# Tuning a minibinder against a Sphingobacteriaceae beta-barrel

The target is an outer membrane beta-barrel protein from Sphingobacteriaceae.

Target sequence: MPLALILPGNFANAQKLDFLIPHTATLQYAGSIGFFSAGAGYSFFGKDKGSLDISYGFVPKAVGGPLNILAAKFAWRPFLIPVSNWGTLFPINPGMFISYHMGSNYSRFWDKNTYEKGYYWWSTALRPHISLSTEIKINAAKLLGQSKIKYISLYNEFNTNELYLISYIQNRHALRLHQIIKMGIGAKFYFQ

Starting minibinder: DDDLSDEDLKNIFKNVYGKDVEEATEEDAKEGLKYMDKLFDYELPSKLDFIVAKNVLKYKKKKQ

Here is the predicted structure of the unmutated complex.
Amino acid sequence: MPLALILPGNFANAQKLDFLIPHTATLQYAGSIGFFSAGAGYSFFGKDKGSLDISYGFVPKAVGGPLNILAAKFAWRPFLIPVSNWGTLFPINPGMFISYHMGSNYSRFWDKNTYEKGYYWWSTALRPHISLSTEIKINAAKLLGQSKIKYISLYNEFNTNELYLISYIQNRHALRLHQIIKMGIGAKFYFQ
Amino acid sequence: DDDLSDEDLKNIFKNVYGKDVEEATEEDAKEGLKYMDKLFDYELPSKLDFIVAKNVLKYKKKKQ
């Protein structure tokens, strides 16, 4: 009997986990989810019009950390524009994400002592965001030849959290939109 | 211009931080400004916290 037949749990676990194989991998600089973050994701709704990404981000001590961040990001990419024969532009991609700051000791300015009990029903470590991004997706065959990576994309994302947004809406005479926006840049690697 | 009237500062501080601005200290505002100096190292900036910290310092100095 082959050892694989003797260990059916390992074989069955691999088959049961096929739905967990990510469609994409992501690397991001900044954008409210850490100095550097890495994640995995899935594309939905045909032609990659929807995406869900789970990421882990880190802020080193040297730049205000240590801070560990989990994020779950959904983006809708309703438009695509072919760019010659080498790529596709997704020009306007609205999205939302929730970030969670992990750890028993983090020292972000204002977060640990900012809100009175009962002001929000959720932890100050959880922060909903809205986002808007632009992505250029490039055929990796032109760059890499035969590989598991089918496409590489570069993206820029603007985002804000719910408290900044509420503050802007309620104080529009005193605040301008650019004052509540954060920006990130990243790359995605598509395996499909 | 990043200057806020006292009423605007109080409103924005309550919106963002859930507290009265009188609960802020100069130490908190100075810490906020130090944090903002690092935003370009790991996050591209939101100016709001920086604007608030600068105006809290101005507000507290008027009360000295």

All structures and binding effects here are computed predictions, not measurements.

## Helix 1 and the binder's loops

Does G18W make the starting design, our first baseline, a better or a worse binder?

Prediction: A far worse binder. The binder's G18 sits in the loop after helix 1, just grazing the target's T114, Y115, E116 and Y119. With tryptophan, no reliable complex emerges. The loop may need glycine's small size or backbone flexibility.

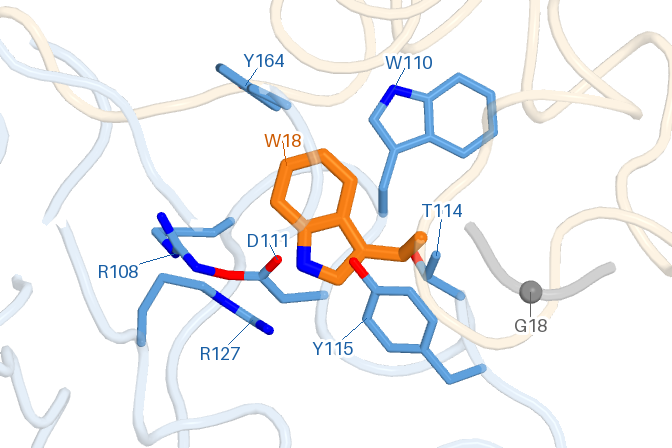
G18W is overlaid on the baseline pose near target W110, T114 and Y115, with the old residue gray, the new one orange and the target blue. These views use one predicted model apiece and draw its polar contacts as dashes; some don't hold up in repeat predictions, and the text doesn't count them.

Would V16Y+S46F+L48N be preferred over the baseline?

Prediction: No, the baseline binds far better. All three original residues touch the target's Y164, and the candidate has no convincing placement. Added aromatic bulk could crowd this patch, while asparagine gives up leucine's hydrophobic surface, but the effects cannot be separated.

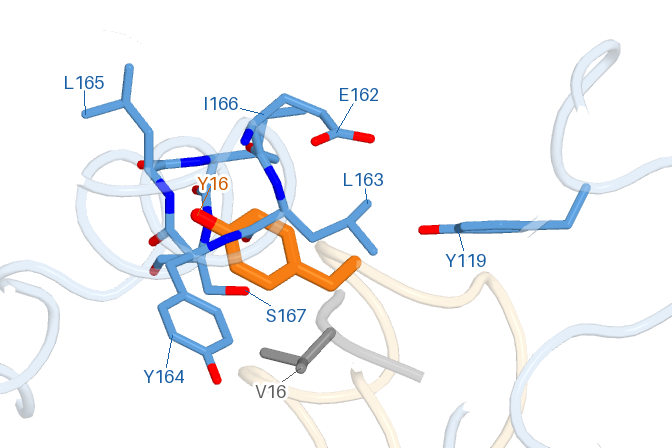
V16Y is overlaid on the baseline pose near target Y119, L163 and Y164.

Is L39P likely to improve, impair or maintain binding?

Prediction: It likely maintains binding, so the baseline stays. Neither leucine nor proline makes lasting contact with the target from this position in the loop after helix 2.

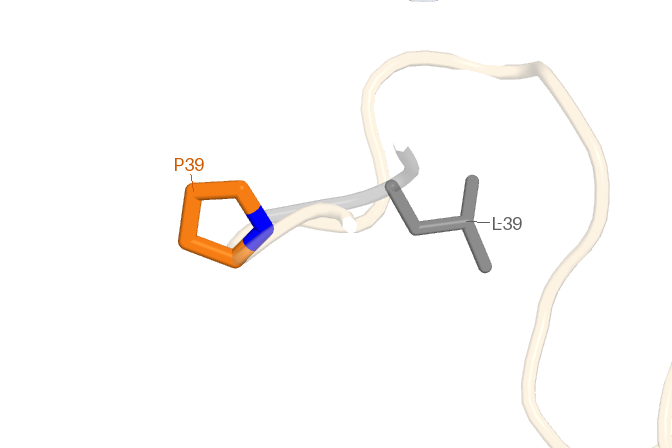
L39P is shown with the old binder overlaid on the new pose and no target residue close enough to draw.

Would Y17W+K38D+F40M strengthen the binder's grip?

Prediction: No, binding stays roughly level, and the mutations are not kept. In helix 1, W17 still touches the target's W110, trading contact with T114 for hydrogen bonds to D111 and Y115. In the binder's loop, position 38 stays out of contact and M40 loses a faint touch on target Y29. Contacts gained elsewhere bring no clear net benefit.

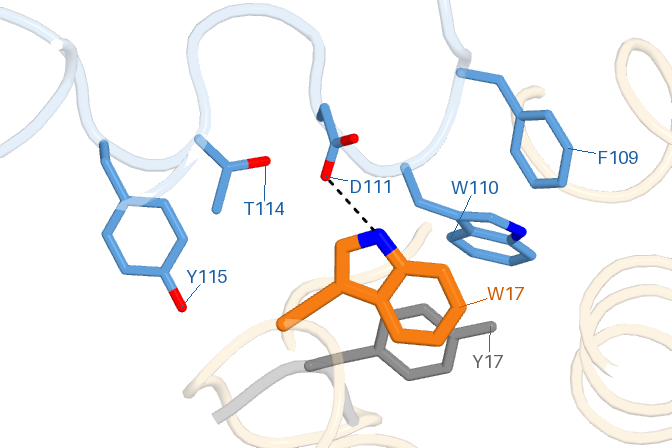
Y17W is shown with target W110, D111, T114 and Y115.

Does G18K give a better or a worse binder?

Prediction: A far worse one. Glycine's light touch on the target's T114 region again gives way to an uncertain pose. Lysine and tryptophan differ greatly in chemistry, which suggests that losing glycine is the shared problem.

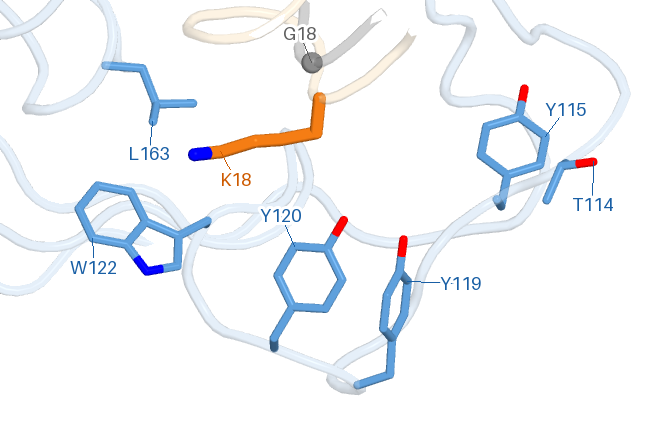
G18K is shown with target T114, Y115 and Y119.

Would the K19E candidate engage the target better than the baseline?

Prediction: No, the baseline binds better. The binder's loop residue K19 rests against target T114, and the glutamate version finds no dependable pose. Reversing the charge near the target's acidic E116 may be unfavorable.

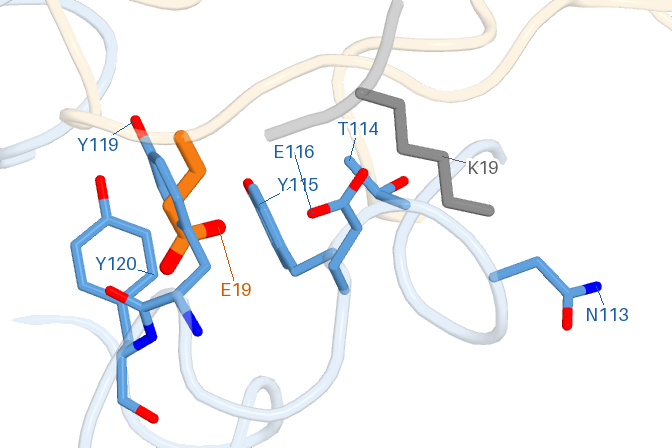
K19E is overlaid on the baseline pose near target T114, Y115 and E116.

Should we expect D8H to improve, impair or maintain binding?

Prediction: It likely impairs binding. In helix 1, D8 hydrogen-bonds to the target's H173 and touches A174. Histidine removes the charge and adds a ring that may fit poorly, though the modelled complex is too uncertain to show why.

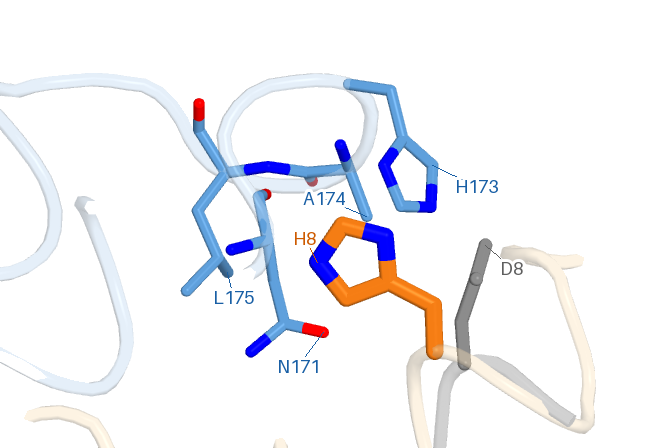
D8H is overlaid on the baseline pose near target H173 and A174.

## Across the three helices

Would G18T+K19L+K47N tighten the grip?

Prediction: No, it weakens the grip greatly. In the baseline, loop residues G18 and K19 meet target T114, and K47 in helix 3 meets target Q179. The candidate cannot be placed reliably. Losing glycine is a plausible cause given the earlier results, but the other mutations may contribute.

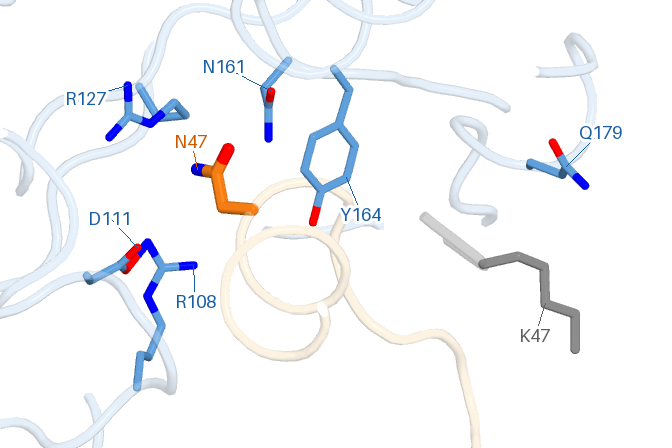
K47N is overlaid on the baseline pose near target Y164 and Q179.

Does V16L+G32I+L39P make a better or a worse binder?

Prediction: A better binder, and all three mutations enter the baseline. In helix 1, L16 loses valine's backbone hydrogen bond with target Y115 but reaches L163 as well as Y164. In helix 2, I32 lies against the target's F109 and W110, where glycine only skimmed F109. Binder A29 and V56 also gain contact with W110, although L48 loses its packing against Y164.

Fuller hydrophobic coverage plausibly explains the gain. P39 still makes no lasting contact and was neutral alone, which points toward the other two mutations without separating them.

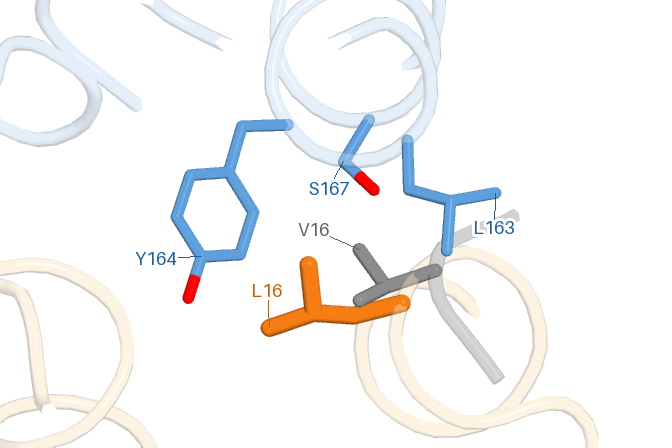
V16L is shown with target L163, Y164 and S167.

Would K47S be preferred over this new baseline?

Prediction: Yes, it binds better and is carried forward. At the start of helix 3, lysine leans on the target's H178 and Q179, whereas serine hydrogen-bonds to the Q179 backbone. A short polar side chain seems to suit this spot. Binder N15, Y35 and F40 gain contacts too, while K19 and L48 lose hydrogen bonds, so the benefit may not be purely local.

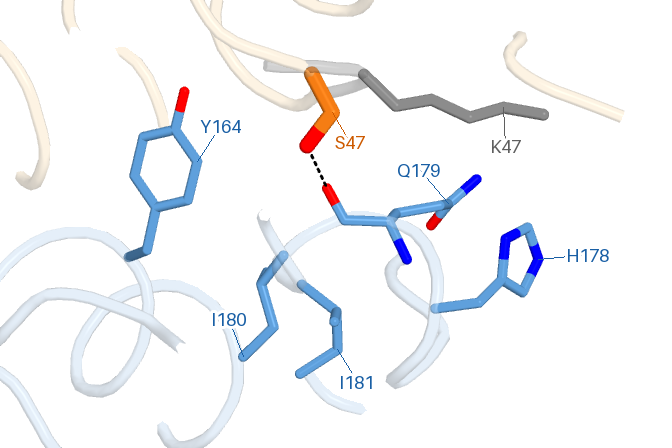
K47S is shown with target H178, Q179 and I180.

Is S46T likely to improve, impair or maintain binding?

Prediction: It likely impairs binding severely. In the loop before helix 3, threonine still touches the target's Y164 and K182 but loses a backbone hydrogen bond with Y164. Binder D2 and N15 also lose hydrogen bonds, while other contacts appear. The branched side chain may shift the loop, but these exchanges do not fully explain so large a drop.

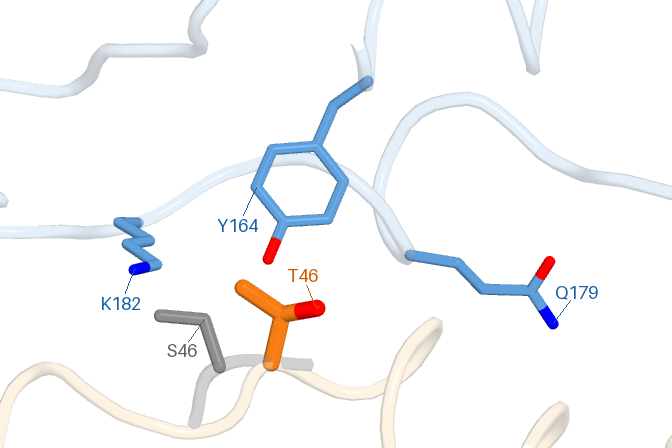
S46T is shown with target Y164, Q179 and K182.

## Around the target's N171

Would D8P strengthen the binder's hold?

Prediction: Yes, it strengthens binding and joins the baseline. Proline keeps contact with target A174 and gives up the hydrogen bond to H173. Along helix 1, N11 now hydrogen-bonds to the target's Q170 and N171, and I12 reaches target S167, although binder N15 and S46 lose hydrogen bonds.

Proline is often tolerated near the start of a helix and may reseat this one in a way histidine does not. The H173 bond appears dispensable.

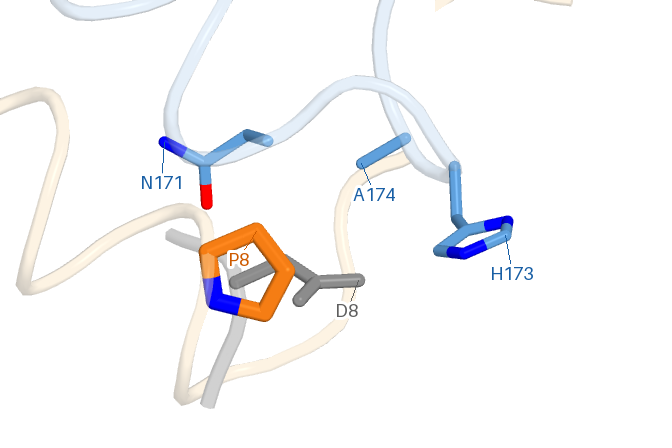
D8P is shown with target N171, H173 and A174.

Does I12L+A24S+I32P yield a better or a worse binder?

Prediction: A far worse binder. In the baseline, I12 touches the target's S167, N171 and L175, while loop residue A24 and helix residue I32 both meet target W110. The candidate has no trustworthy pose. Proline inside helix 2 could disrupt the fold, but no mutation is tested alone.

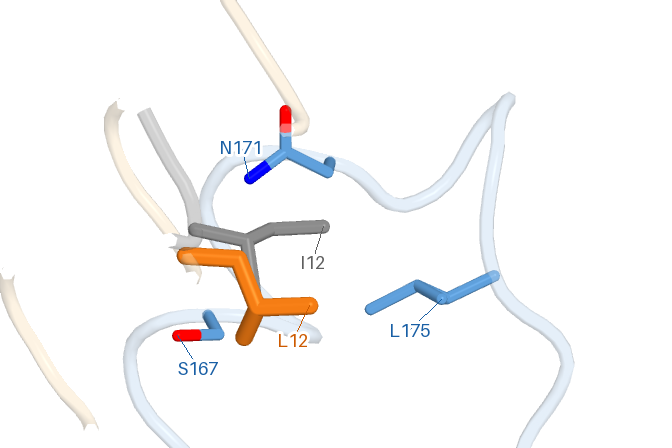
I12L is overlaid on the baseline pose near target S167, N171 and L175.

## The binder loop beside the target's strands

Would N15D+Y42F+I51N be favored over the baseline?

Prediction: No, the baseline binds far better. The loop's Y42 hydrogen-bonds to target Y29 and pairs its backbone with target I33 and G34. Phenylalanine retains much of the packing but loses those bonds and the contact with target V59. In helix 1, D15 swaps hydrogen bonds to target S167 and Q170 for N171, and in helix 3, N51 nearly loses contact with target Q179. Any of these changes could contribute.

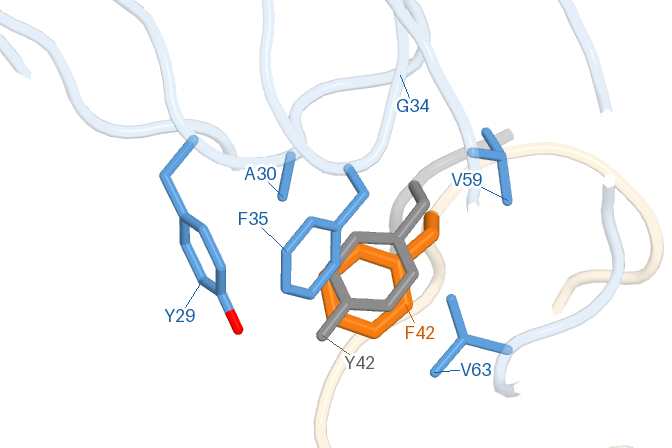
Y42F is shown with target Y29, F35, V59 and V63.

Should E43F improve, impair or maintain binding?

Prediction: It likely impairs binding. The loop's E43 forms a salt bridge with the target's R127 and touches L67 and I69. Phenylalanine instead meets target Y29, M183 and I185, while neighboring binder residues F40 and D41 lose contacts. The new hydrophobic packing apparently cannot repay those losses.

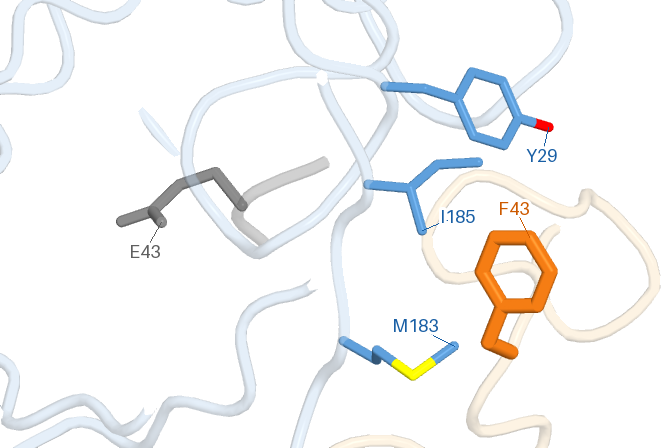
E43F is shown near target Y29, M183 and I185, with the old binder overlaid on the new pose.

## The whole interface

The best design carries D8P+V16L+G32I+L39P+K47S and is predicted to bind far better than the start, with a confidently modelled interface.

Final sequence: DDDLSDEPLKNIFKNLYGKDVEEATEEDAKEILKYMDKPFDYELPSSLDFIVAKNVLKYKKKKQ

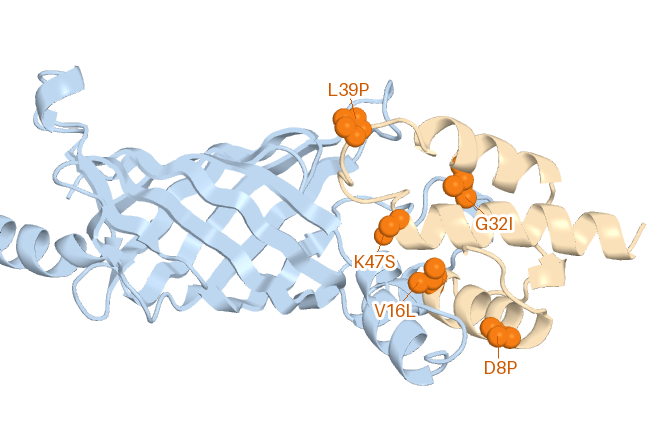
The final complex shows the target in pale blue and the binder in pale orange, with side chains that differ from the start as orange spheres.

The predictions favor hydrophobic side chains on two target patches: the binder's L16 against L163 and Y164, and its I32 against F109 and W110, though these were only tested together. They also favor proline at binder position 8, with polar N11 and N15 bonding around target Q170, and a small hydrogen-bonding serine at 47 facing the target's Q179 backbone.

In the binder's loops, the predictions favor keeping glycine at 18, lysine at 19, serine at 46 and an acidic residue at 43 opposite target R127. Y42 looks worth preserving for its packing and hydrogen bonds around target Y29, though it was never changed alone. They argue against large side chains at 18, histidine at 8, glutamate at 19, phenylalanine at 43, threonine at 46 and, less certainly, proline within helix 2.